User: The target is an Immunity 53 family protein from an Alphaproteobacteria bacterium, possibly a single domain of it. Where does this nanobody sit on it?
Target: MKTDSGLEWLMKWYQSHFNGDWEHEHSISIGTLSNPGWRVDIDLRQTCLDGVTYELSDLNTSETDWFYIKIENNLFKGRADPSRLLFLVNMFRKLVEEHADDKKTTDN
Starting nanobody: QVQLQESGGGLVQAGGSLRLSCAVSGITSNKYIMYWYRQAPGKQRELVAIIDSKKSGEYADSAKGRFTISRDNTKNTVYLQMDNLKPEDTAVYYCNAYFKSAHYWGQGTQVTVSS

Predicted structure:
């Protein structure tokens, strides 16, 4: 069971990568779209999602019921209708958690 | 090879319940995300529910409060409990697993809800 909010988790995830260099070369960008909707872009280089590909979508004709998520070229791209910002963050969290054991710090 | 097999579909009266199962073979760990999709005649396939390896679920708005996704990692099986079924739930239901950067699909199981 998740006990912290998606944003609290995202803050901790971001901070967990700090090493004096990473935090100055990587970004998380959250904004709105004119569709309307939300955009979440996360640079995945040197994270457990480095080199991962993923795609999930549910594209309806309604402005209130759509999303698109893709990992490609080390970038998480989430796009969704106005009610789904937390959904995008939660899906990012699921992807991180599914790959966490693949990149243990002691495994090279 | 990875294979997904749905079961539990059928004909049910409105207001009734069904439990769908998705049996996974060819993945020996529990490290995959499972999705249920459905596709009604003449409509686009739509997401119904998602469950990750930590059993955390997400639901489409049409499913919230009526459907429950769950998984039994010892049987390597994911379930969709569907309650208070309505004729608009009539569709072919598919499971889909995301594992090691690839998606794998089952063949689908028909759910028909009569009024």

Advisor: It lies across a helical stretch of the target, from F87 to H99, and neighbouring strands carrying Y54, L56 and F67. Numbering runs sequentially along each chain, without an antibody scheme. All structures and binding changes here come from computer prediction, not measurement.

User: What does the nanobody mutation G57P do in CDR2?

Advisor: The modelled interaction gets much stronger, making this candidate the working design. Glycine and proline both only graze target K94, so proline may help by stiffening the loop. Nanobody E58 gains packing against target F87, while nanobody K54 leaves target E97 and nanobody D61 approaches the like-charged target D65.

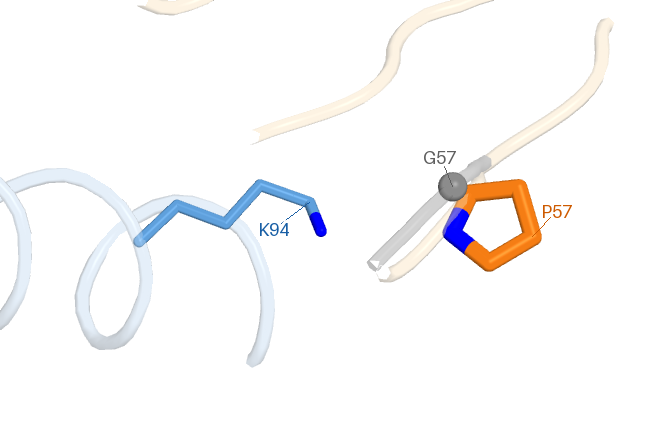
G57P near target K94, with the old side chain gray, the new one orange and target residues blue. Each close-up shows one of several predicted models, with close polar atoms joined by dashes; the description keeps to bonds found in a majority of the models.

User: And H103D, in CDR3?

Advisor: It ranks far lower. Histidine hydrogen-bonds to the backbone of target E55, but with aspartate the nanobody has no reliable placement. A negative charge beside that glutamate is a plausible cause.

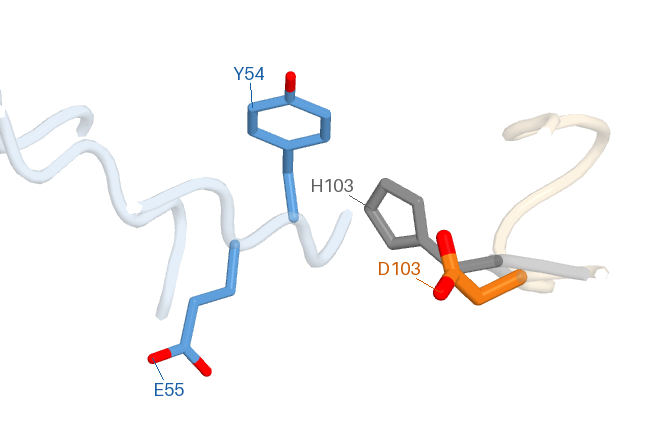
H103D overlaid on the earlier pose, with target Y54 and E55.

User: How does Y98R fare in the same loop?

Advisor: The predicted interaction weakens sharply. Tyrosine rests against target Y54, L95 and H99 and hydrogen-bonds to H99 and the T53 backbone. Arginine keeps most of this and adds a salt bridge to target E98, but stops packing on H99. Nanobody K31, Y32 and L47 also lose hydrogen bonds. The new charge pair apparently cannot replace the ring's fit.

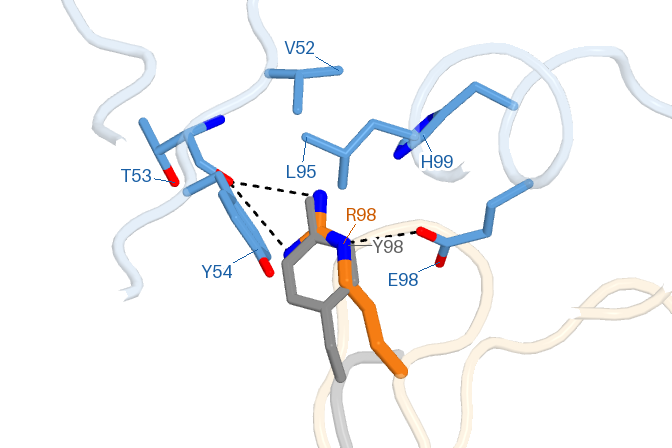
Y98R among target Y54, L95, E98 and H99.

User: What about K31F, in CDR1?

Advisor: This candidate ranks much lower. Lysine hydrogen-bonds to the backbone of target E97 and lies against E98, whereas phenylalanine touches target D101 instead. A flexible, positive side chain probably suits this acidic helix end better than a hydrophobic ring.

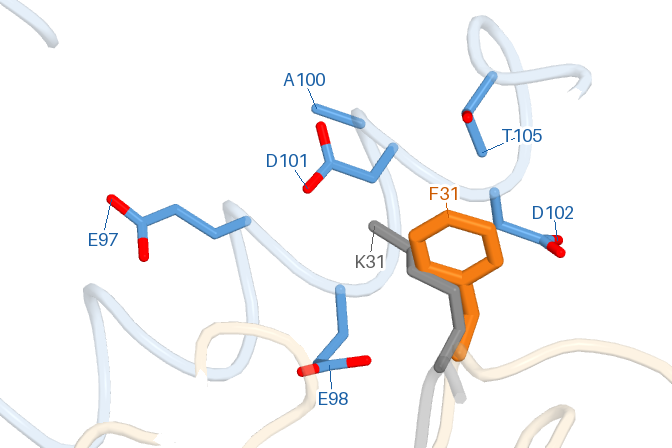
K31F near target E97, E98 and D101.

User: What happens with H103R?

Advisor: The modelled interaction gets stronger, and H103R joins G57P in the working design. Arginine keeps histidine's hydrogen bond to the target E55 backbone, while nanobody L47 loses its bond to target D58. No new contact explains the gain, though attraction to the acidic surroundings would fit both this result and aspartate's.

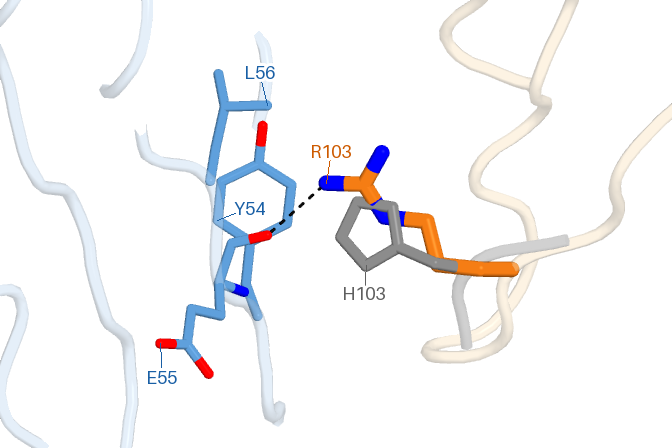
H103R beside target Y54, E55 and L56.

User: How does E58N compare, in CDR2?

Advisor: It ranks far below the working design. Glutamate packs against target F87 and hydrogen-bonds to N90, while the asparagine candidate has no dependable pose. Being shorter and neutral, asparagine may be unable to serve both partners.

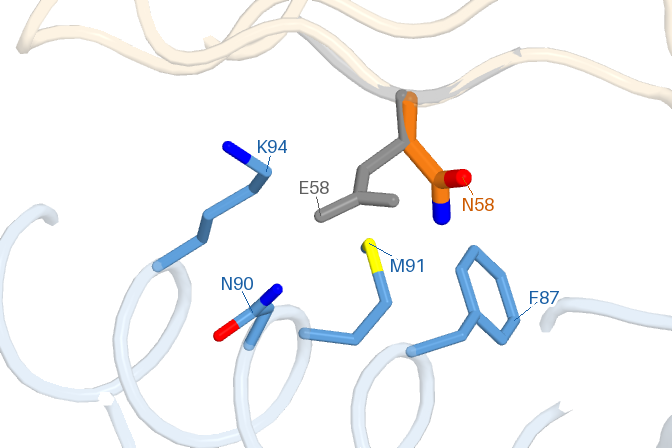
E58N overlaid on the earlier pose, with target F87, N90, M91 and K94.

User: And S53A, also in CDR2?

Advisor: The ranking barely moves, so serine stays. It hydrogen-bonds to target E98 through both backbone and side chain, whereas alanine makes no lasting contact. New salt bridges may compensate, linking nanobody K31 to target D101 and nanobody K54 to target E97.

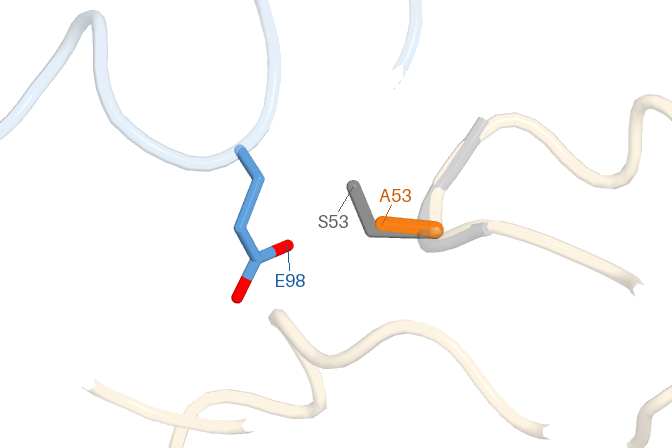
S53A next to target E98.

User: What does N30S do in CDR1?

Advisor: The modelled interaction is about the same, and the mutation is not kept. Asparagine only brushes target E98 and serine has no consistent partner, so there seems little to lose.

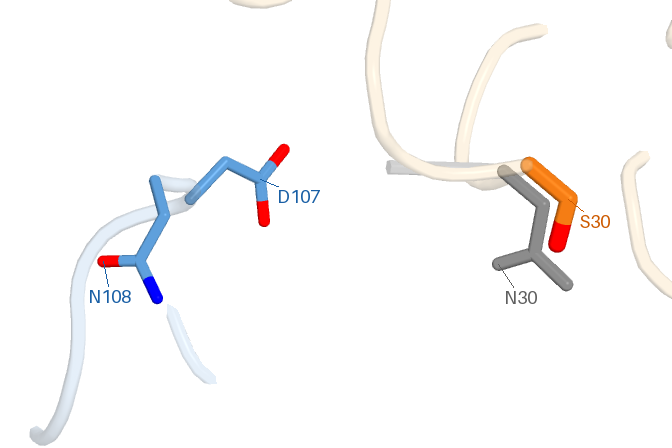
N30S with target D107 and N108.

User: What about S56G, in CDR2?

Advisor: The candidate ranks much lower. Serine holds target K94 with backbone and side-chain hydrogen bonds, and with glycine no convincing pose emerges. Glycine removes the hydroxyl and may also loosen the loop, and this result cannot separate the two effects.

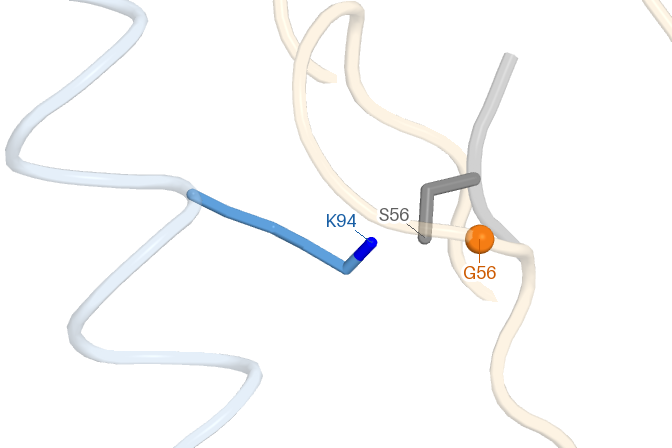
S56G overlaid on the earlier pose, with target K94.

User: How does K31Y fare?

Advisor: The predicted interaction gets far weaker. In place of lysine's contacts with target E97 and E98, tyrosine leaves the nanobody's position uncertain. As with phenylalanine, the likely problem is an uncharged ring in an acidic patch, which a hydroxyl does not remedy.

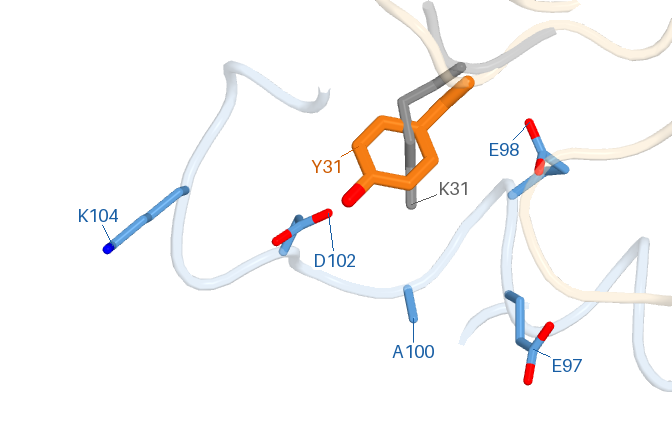
K31Y overlaid on the earlier pose, near target E97 and E98.

User: And S101W, in CDR3?

Advisor: It falls far down the ranking. Serine lightly touches target V52, T53 and H99, but the tryptophan candidate cannot be placed with confidence. There may be no room for so large a ring.

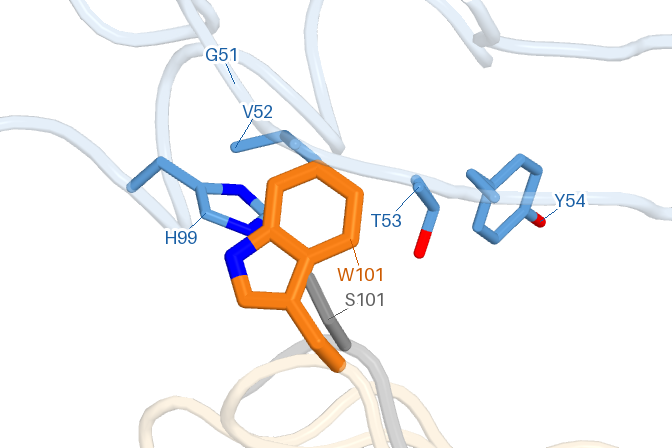
S101W overlaid on the earlier pose, near target V52, T53 and H99.

User: What happens with S56Q?

Advisor: It ranks about level, and serine remains. Glutamine keeps the backbone hydrogen bond to target K94 and loses the side-chain one. The hydroxyl therefore looks dispensable, which suggests that glycine's drawback is its flexibility.

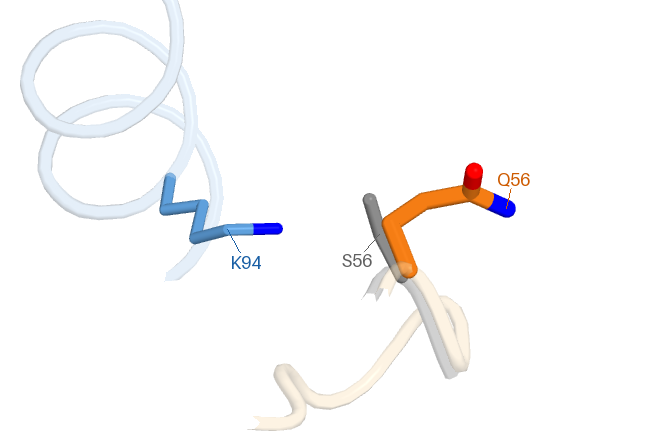
S56Q beside target K94.

User: How does Y98D compare?

Advisor: The modelled interaction is much weaker. Aspartate barely reaches target Y54 and L95 and loses tyrosine's hydrogen bonds to target T53 and H99. Nanobody Y35 also stops packing on target Y54, although nanobody S101 gains a bond to H99. Together with arginine, this suggests that the partly hydrophobic spot prefers a ring to either charge.

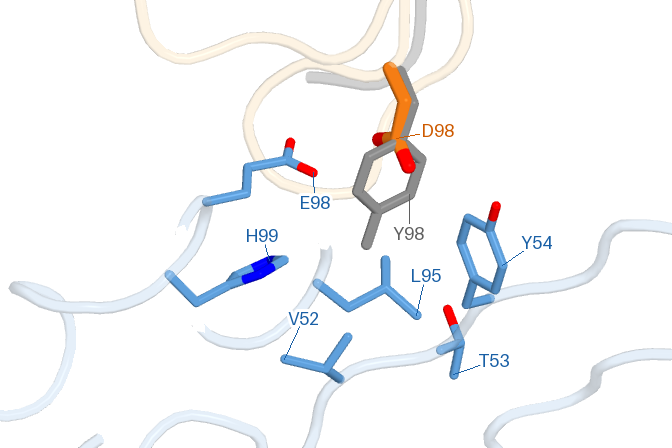
Y98D among target T53, Y54, L95 and H99.

User: What does Y32D do in CDR1?

Advisor: It ranks far lower. Tyrosine bonds to target E98 through its backbone, which aspartate shares, yet the candidate has no trustworthy pose. Repulsion from target E97 and E98, or loss of the ring's support for the loop, could be responsible.

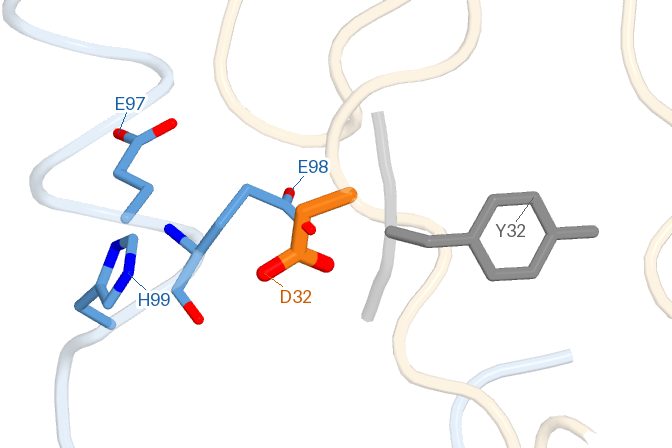
Y32D overlaid on the earlier pose, with target E97, E98 and H99.

User: And N30T?

Advisor: The ranking is essentially unchanged, so asparagine stays. Both residues just skim target E98. As with serine, one small polar side chain seems as good as another at this edge.

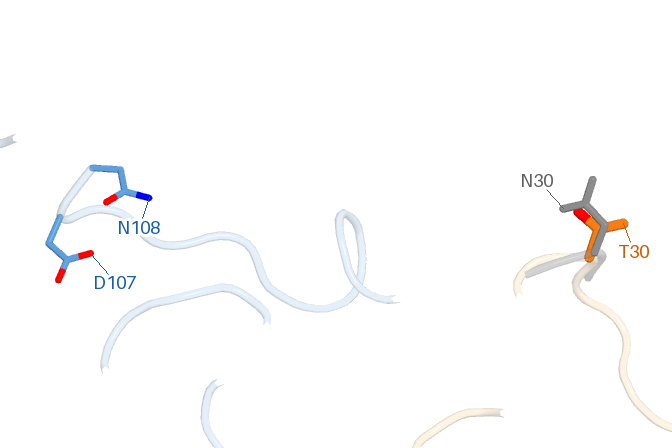
N30T with target D107 and N108.

User: What about S53Y?

Advisor: The predicted interaction gets weaker. Tyrosine trades serine's hydrogen bonds to target E98 for packing on E97. Some contacts form elsewhere, including a salt bridge from nanobody K54 to target E97, but nanobody Y35 loses its packing on target Y54 and nanobody Y98 its bond to target T53. Since alanine is tolerated, bulk shifting the interface is the likelier cause.

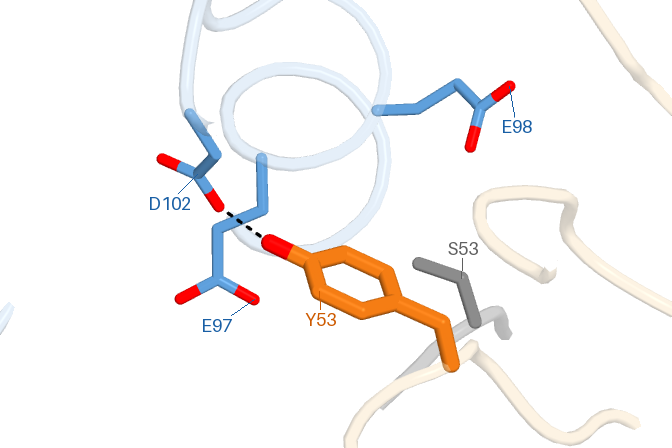
S53Y near target E97, E98 and D102.

User: How does S101M fare?

Advisor: It ranks much lower. Serine's light contacts with target V52, T53 and H99 give way to an uncertain pose. Methionine is more flexible than tryptophan yet fares similarly, suggesting that this position needs something small or polar.

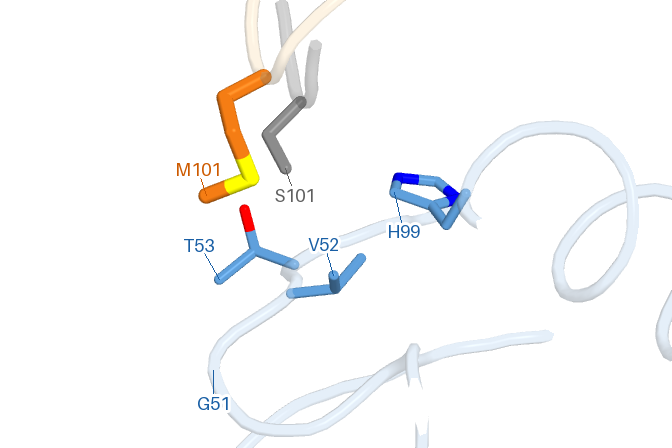
S101M overlaid on the earlier pose, near target V52, T53 and H99.

User: Which design is best overall?

Advisor: The one carrying G57P and H103R. It ranks far above the starting nanobody, though its predicted interface is only moderately confident and real binding is unknown.
Final nanobody: QVQLQESGGGLVQAGGSLRLSCAVSGITSNKYIMYWYRQAPGKQRELVAIIDSKKSPEYADSAKGRFTISRDNTKNTVYLQMDNLKPEDTAVYYCNAYFKSARYWGQGTQVTVSS

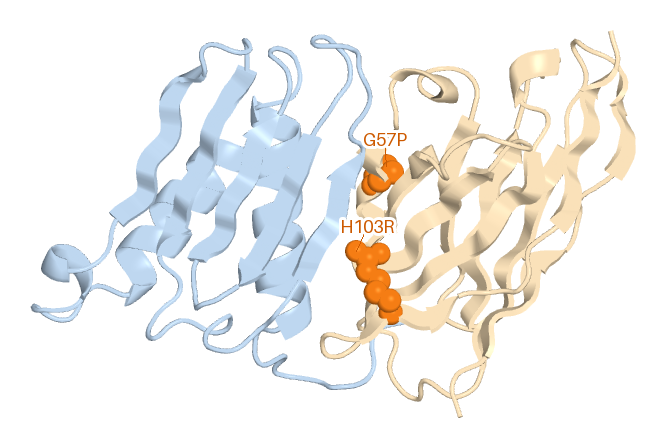
The final complex, with the target pale blue, the nanobody pale orange and the changed side chains as orange spheres.

User: What does this target want from a binder?

Advisor: The predictions favor tyrosine at nanobody position 98, against target Y54, L95 and H99, and glutamate at 58, beside target F87 and N90. They also favor positive side chains near the target's acids, with lysine at 31 by E97 and E98, and arginine at 103 by E55. In CDR2, proline at 57 and serine or glutamine at 56 suit the stretch facing target K94. Nanobody I33, Y35, L47 and I50 supply further packing and D52 pairs with target K94, but no mutation tests them.

Small polar residues appear interchangeable at nanobody position 30, and 53 accepts serine or alanine. The predictions argue against aspartate replacing the residue at 32, 98 or 103, arginine at 98, asparagine at 58, glycine at 56, aromatic rings at 31 or 53, and large hydrophobic side chains at 101.